Scientist: The target is a STAS/SEC14 domain-containing protein from Cytophagales.

Target sequence: MQKIFENEFVHTYFDVNTKMAKNIWKEQSQELTEAQFKDILIQLQSAIFSHPATTLLLDVRLFKFVIEPEVQEWVSAYVMVNYTKNGITKIASILPSSIFERVSLQQTIDENITERALQRAHFDDEDQAKAWLLA

Starting minibinder: GPKWTVKVERKTEDSVLVKIFRDGVQVDQKEIPVEPEYVEPVVAELERLFSVGDIENIEVKDDYFVIYYRDGNILMIYVRPNGKVFVVYKN

All structures and outcomes here are computed predictions, not laboratory measurements.

The first variant carries E45Q, R80K and K84R. The old residues only graze the target: Glu45 at Gln107, Arg80 at Pro69, Glu70 and Glu73, and Lys84 at Glu111 through Ile113. What happens?

Colleague: It ranks about level with the start, which stays. Binder Gln45 and Arg84 hydrogen-bond to target Gln107 and Ser76, respectively, but binder Leu49 and Leu75 leave target Val103. The gains and losses may cancel.

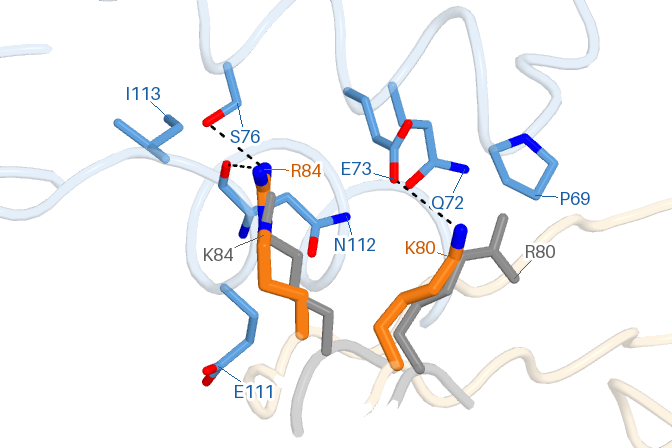
K84R and R80K near target Glu73, Ser76 and Glu111, with old side chains gray, new ones orange and target residues blue. These views use one predicted model apiece and draw its polar contacts as dashes; the text follows the consensus of the predictions, so the two can differ.

Scientist: What about M76E with R80I? Met76 has no lasting contact, and Arg80 brushes target Pro69, Glu70 and Glu73.

Colleague: That ranks far lower, with no reliable placement on the target. Adding negative charge and removing positive charge may suit this acidic patch poorly, but the effects aren't separated.

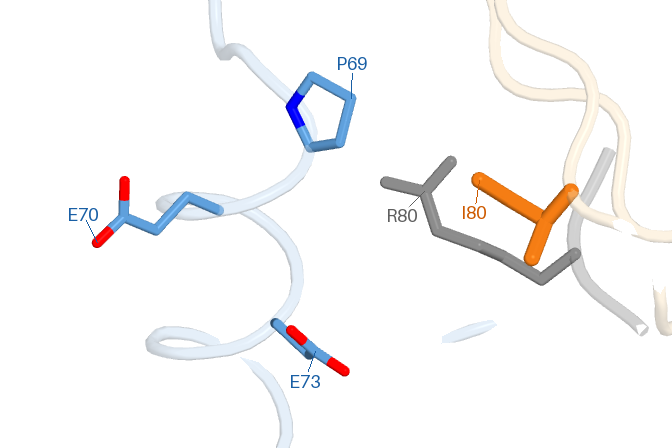
R80I beside target Pro69, Glu70 and Glu73.

Scientist: And Y64R, at a loop tyrosine with no consistent target contact?

Colleague: The ranking hardly moves. Arginine makes no steady contact either, which probably explains it.

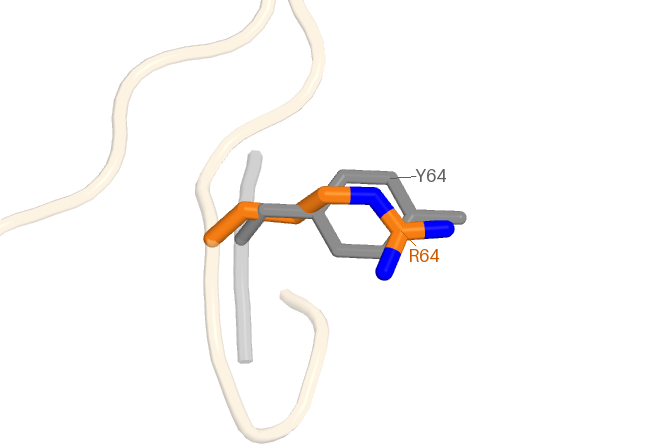
Y64R, with no target residue close enough to draw.

Scientist: Next are the strand mutations Y78S and V85I. Tyr78 rests against target Pro69, while Val85 skims target Gln107.

Colleague: They are predicted to diminish binding greatly, and no dependable complex emerges. Aromatic rings pack well against proline, so losing tyrosine is a plausible cause, though it isn't isolated.

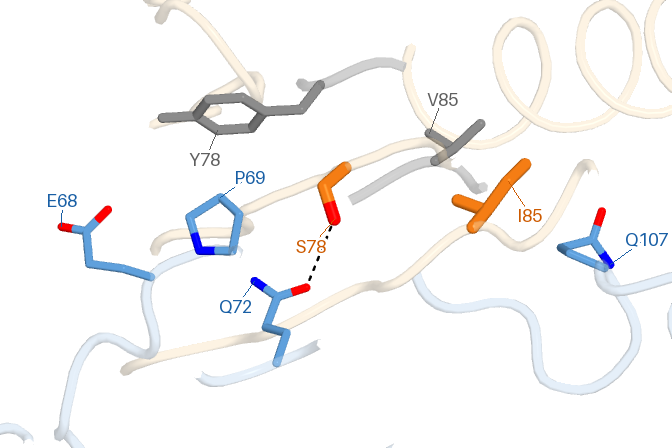
Y78S and V85I with target Glu68, Pro69, Gln72 and Gln107.

Scientist: How about Y78M, F86K and V88K? All the old residues touch target Pro69; Phe86 also meets target Gln72 and Glu73, and Val88 target Glu68.

Colleague: This scores far below the start, leaving the binder's position uncertain. Despite the nearby glutamates, flexible lysines may be poor substitutes for nonpolar packing, though any of these mutations could contribute.

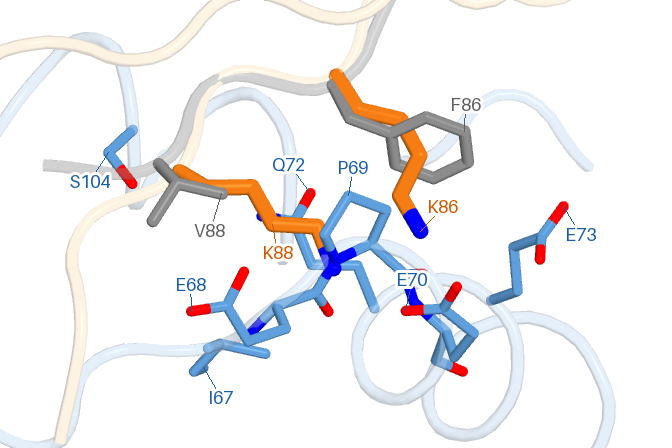
V88K and F86K, laid onto the earlier design's pose, near target Glu68, Pro69, Gln72 and Glu73.

Scientist: What does V52I do? This loop valine lies against target Ile99 and Phe100.

Colleague: It is computed to be about neutral and isn't kept. Isoleucine touches the same residues, so its extra carbon seems to add little.

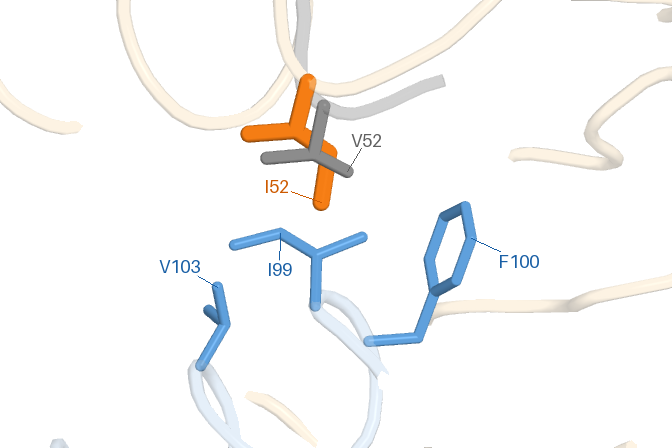
V52I beside target Ile99, Phe100 and Val103.

Scientist: Consider E45F, Y78M and V88L. Glu45 grazes target Gln107, Tyr78 meets target Pro69, and Val88 meets target Glu68 and Pro69.

Colleague: The combination is expected to hurt badly, and its contacts can't be assigned with confidence. Greasy side chains alone may not suffice around target Pro69, although the helix mutation at 45 could also be responsible.

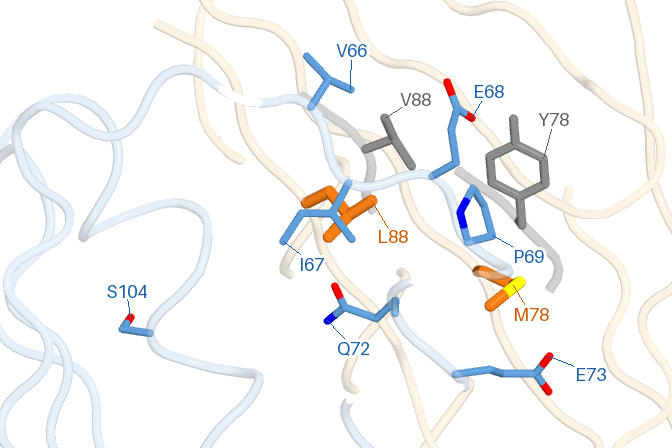
V88L and Y78M near target Ile67, Glu68 and Pro69.

Scientist: And N73F, R80A and K84Q? Asn73 sits against target Phe100, while Arg80 and Lys84 lightly touch the target around Glu70 and Asn112.

Colleague: That variant ranks far lower and has no clear docking arrangement. Phenylalanine might crowd its site, or the lost positive charges might matter; the contacts can't settle it.

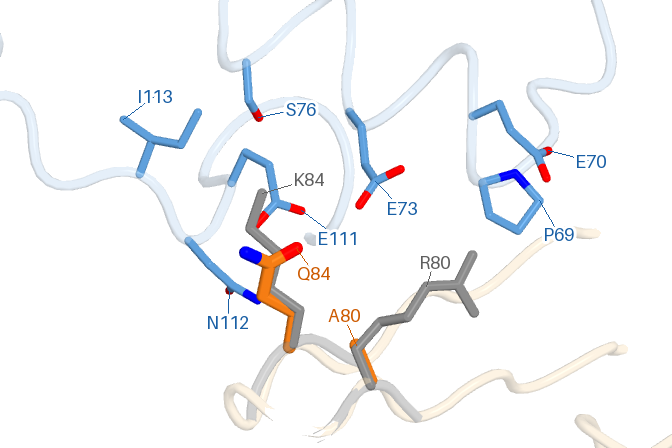
K84Q and R80A, laid onto the earlier design's pose, near target Glu70, Glu73 and Asn112.

Scientist: What of E45R, R48K and V52I? On the binder's helix, Glu45 brushes target Gln107 and Arg48 target Val103. Val52 contacts target Ile99 and Phe100.

Colleague: It scores about even, so the start remains the best design so far. Binder Arg45 hydrogen-bonds to target Gln107, Ile52 adds target Val103, and Lys48 has no stable partner. These changes apparently count for little overall.

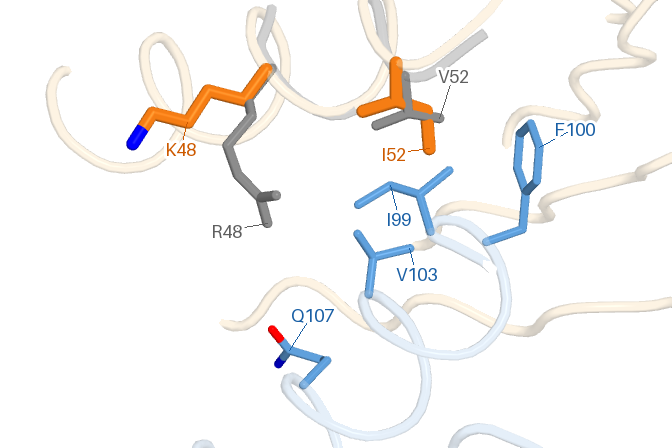
V52I and R48K with target Ile99, Phe100, Val103 and Gln107.

Scientist: Then L49G with K84Y? Leu49 leans on target Val103, and Lys84 skims target Glu111 through Ile113.

Colleague: The pair is computed to be strongly unfavorable, without a trustworthy bound structure. Glycine removes a packing side chain and may loosen the binder's helix, but tyrosine could share the blame.

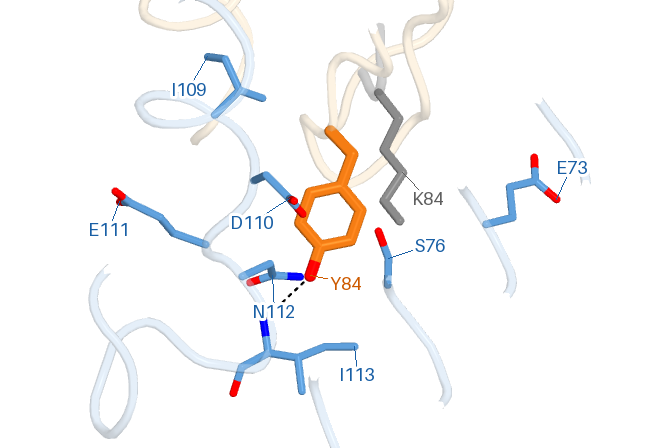
K84Y near target Glu73, Ser76 and Ile109 through Ile113.

Scientist: What about L75Y? This strand leucine contacts target Phe100 and Val103.

Colleague: It ranks far higher and becomes the best design so far. The binder shifts: its Tyr75, Val52 and Tyr69 now press against target Arg102, and its Asp71 forms a salt bridge there. Binder Leu49 leaves target Val103, and Val52 leaves target Ile99 and Phe100. The gain probably reflects this rearrangement around the arginine more than tyrosine's own contact.

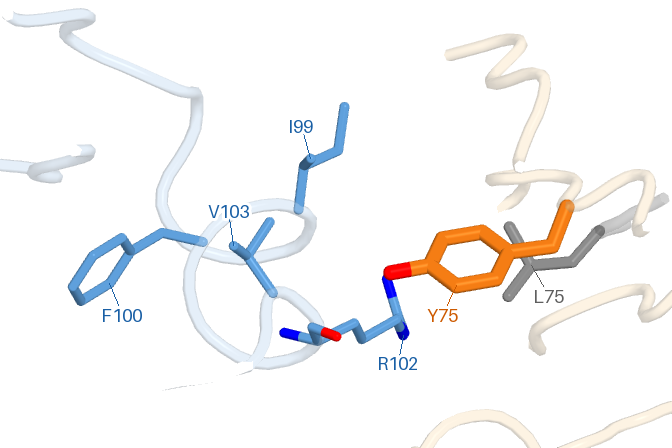
L75Y among target Ile99, Phe100, Arg102 and Val103.

Scientist: On that design, what does Y89K do? Tyr89 now rests on target Ile99.

Colleague: It is predicted to diminish binding sharply, and the binder can't be placed reliably. A charged lysine probably can't replace the ring's broad contact with a nonpolar isoleucine.

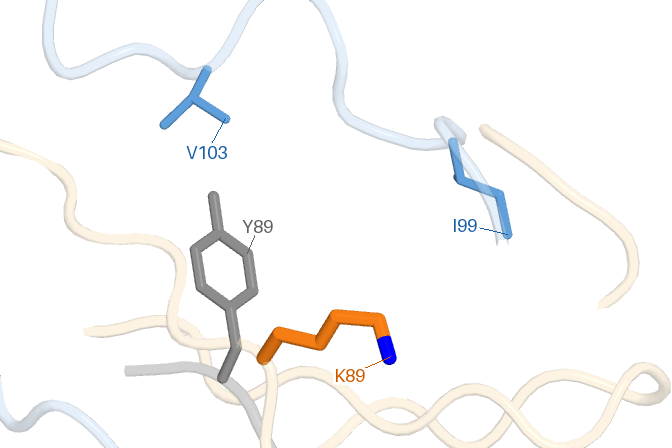
Y89K beside target Ile99 and Val103.

Scientist: And M76A with Y89R? Met76 grazes target Val66, while Tyr89 covers target Ile99.

Colleague: This scores far below the best design so far, again with no convincing complex. That fits a need for the ring at binder position 89, though shortening Met76 may also cost something.

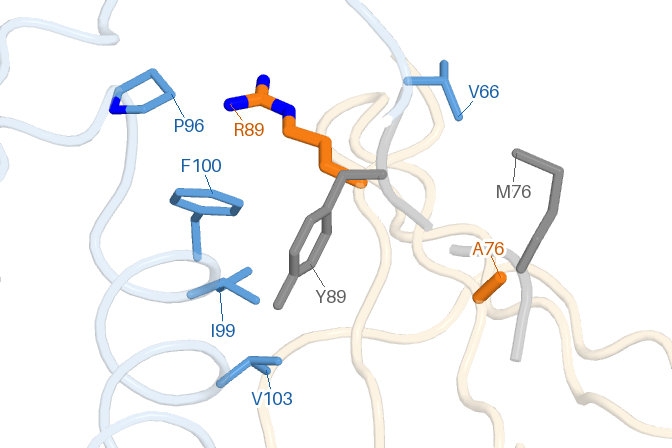
Y89R and M76A near target Val66, Pro96 and Ile99.

Scientist: How about E45N and N73D? Glu45 now lacks a steady partner, and Asn73 hydrogen-bonds to target Ser98.

Colleague: They are expected to help, and both carry forward. Binder Asp73 keeps that hydrogen bond and adds a salt bridge to target Arg102, while Asn45 just reaches target Ile109. Elsewhere, binder Leu49 meets target Gln106, Tyr78 hydrogen-bonds to target Glu68, and Lys84 pairs with target Glu73. Matching the arginine's charge is a likely contributor, but neither mutation appears alone.

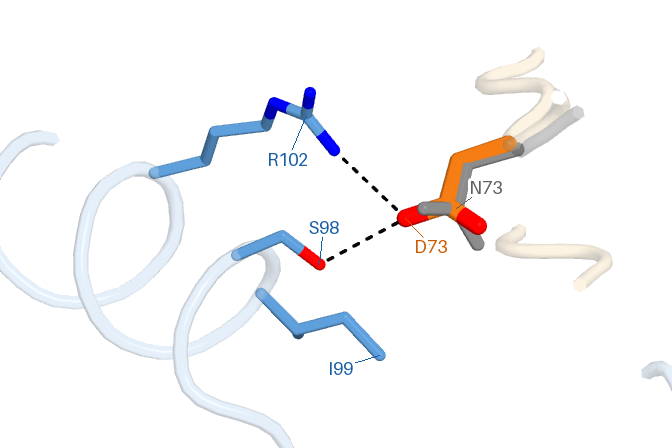
N73D beside target Ser98, Ile99 and Arg102.

Scientist: What does R80I do by itself? Arg80 now forms a salt bridge with target Glu70.

Colleague: It ranks lower, so arginine stays. Isoleucine finds no lasting contact, suggesting that the charge pair is useful.

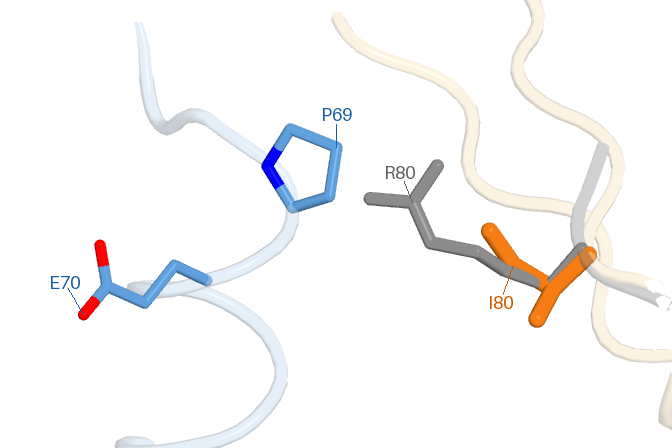
R80I near target Pro69 and Glu70.

Scientist: Next come P2A, Y75L and V85I. Pro2 and Val85 have no regular contact, and Tyr75 lies against target Arg102.

Colleague: Together they are predicted to boost binding, giving a new best design so far. Binder Leu75 touches target Val103, Ile85 brushes target Gln106 and Asp110, and Ala2 has no steady contact. Binder Asn91 gains target Ile99, while Lys84 loses its salt bridge. These contacts don't clearly explain the gain, but tyrosine at 75 is evidently dispensable in this setting.

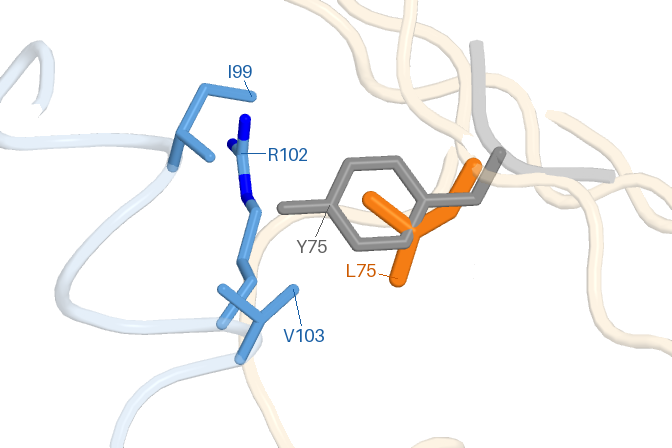
Y75L with target Ile99, Arg102 and Val103.

Scientist: And F86H? Phe86 nestles against target Pro69, Gln72 and Glu73.

Colleague: It is computed to be unfavorable and is dropped. Yet histidine keeps those neighbors and hydrogen-bonds to target Gln72 and Glu73, and binder Arg80 gains a salt bridge to that glutamate. Perhaps burying a more polar ring costs more than the bonds repay.

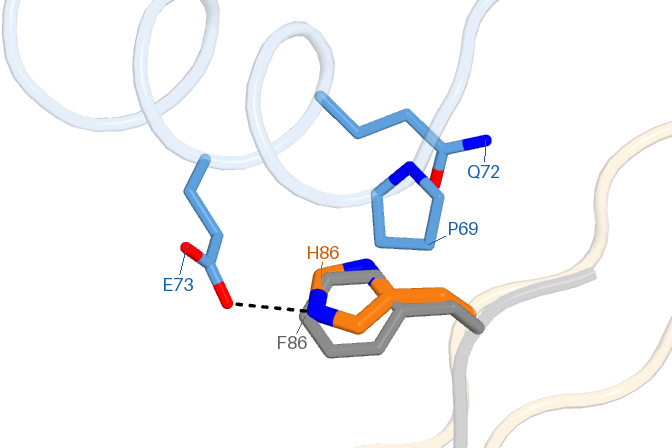
F86H against target Pro69, Gln72 and Glu73.

Scientist: What about Y69W with Y78M? Tyr69 contacts target Arg102, while Tyr78 hydrogen-bonds to target Glu68 and rests on target Pro69.

Colleague: The variant ranks far lower, and its placement is unresolved. Methionine lacks tyrosine's ring and hydroxyl, and tryptophan may crowd the arginine. Every variant replacing Tyr78 scores poorly, though always with other mutations present.

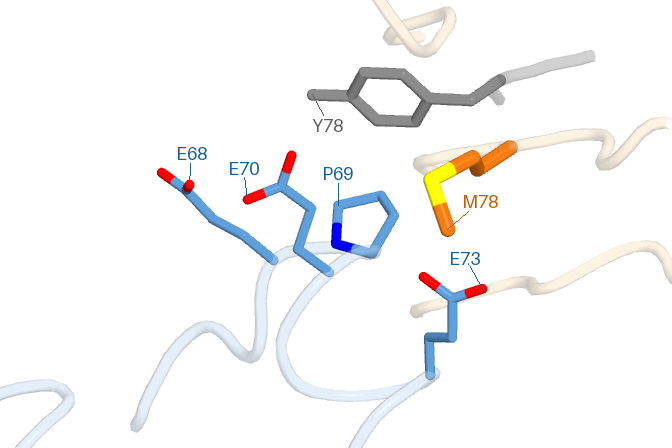
Y78M near target Glu68, Pro69, Glu70 and Glu73.

Scientist: And N91S? The binder's terminal Asn91 touches target Ile99 and has a backbone hydrogen bond with target Lys64.

Colleague: Predicted binding is essentially unchanged, so asparagine stays. Serine keeps both interactions, which seem to depend little on the side-chain amide.

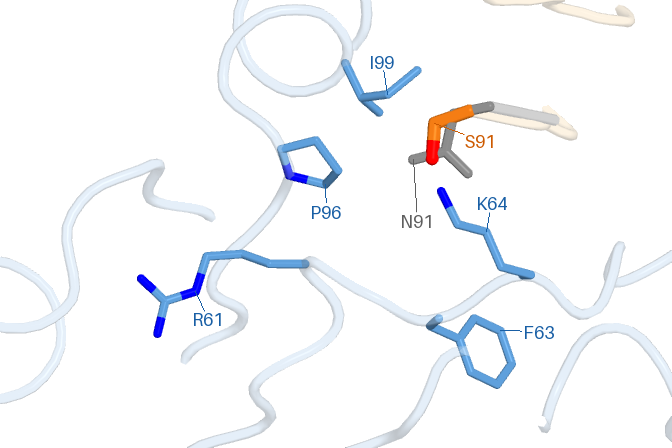
N91S near target Lys64, Pro96 and Ile99.

Scientist: Which design is best overall?

Colleague: The one carrying P2A, E45N, N73D and V85I, with leucine restored at 75. It ranks far higher than the start, and its interface is predicted with confidence.

Its sequence is: GAKWTVKVERKTEDSVLVKIFRDGVQVDQKEIPVEPEYVEPVVANLERLFSVGDIENIEVKDDYFVIYYRDGDILMIYVRPNGKIFVVYKN

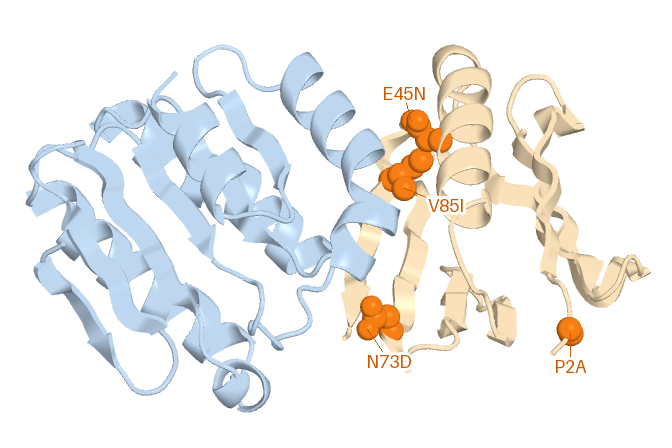
The whole final complex, with the target pale blue, the binder pale orange and side chains that differ from the start as orange spheres.

Scientist: So what does this target want from a binder?

Colleague: The predictions favor surrounding target Arg102 with acids and packing groups. Binder Asp54, Asp71 and Asp73 form salt bridges to it, while Val52 and Tyr69 lie against it. Nearby, they favor an aromatic residue at binder position 89 over target Ile99, with binder Leu75 and Val87 covering target Val103. The preferred residue at 75 appears to depend on the other mutations.

Around target Pro69, they favor the rings of binder Tyr78 and Phe86, a compact nonpolar Val88, and a positive residue at binder position 80 near the target's glutamates. Backbone hydrogen bonds link binder Val87 to target Gln72 and binder Asn91 to target Lys64.

The predictions argue against positive residues at binder position 89, histidine at 86 and isoleucine at 80. Replacing binder Tyr78 or Val88, or putting glycine at 49, also looks risky, though that evidence comes only from combined mutations.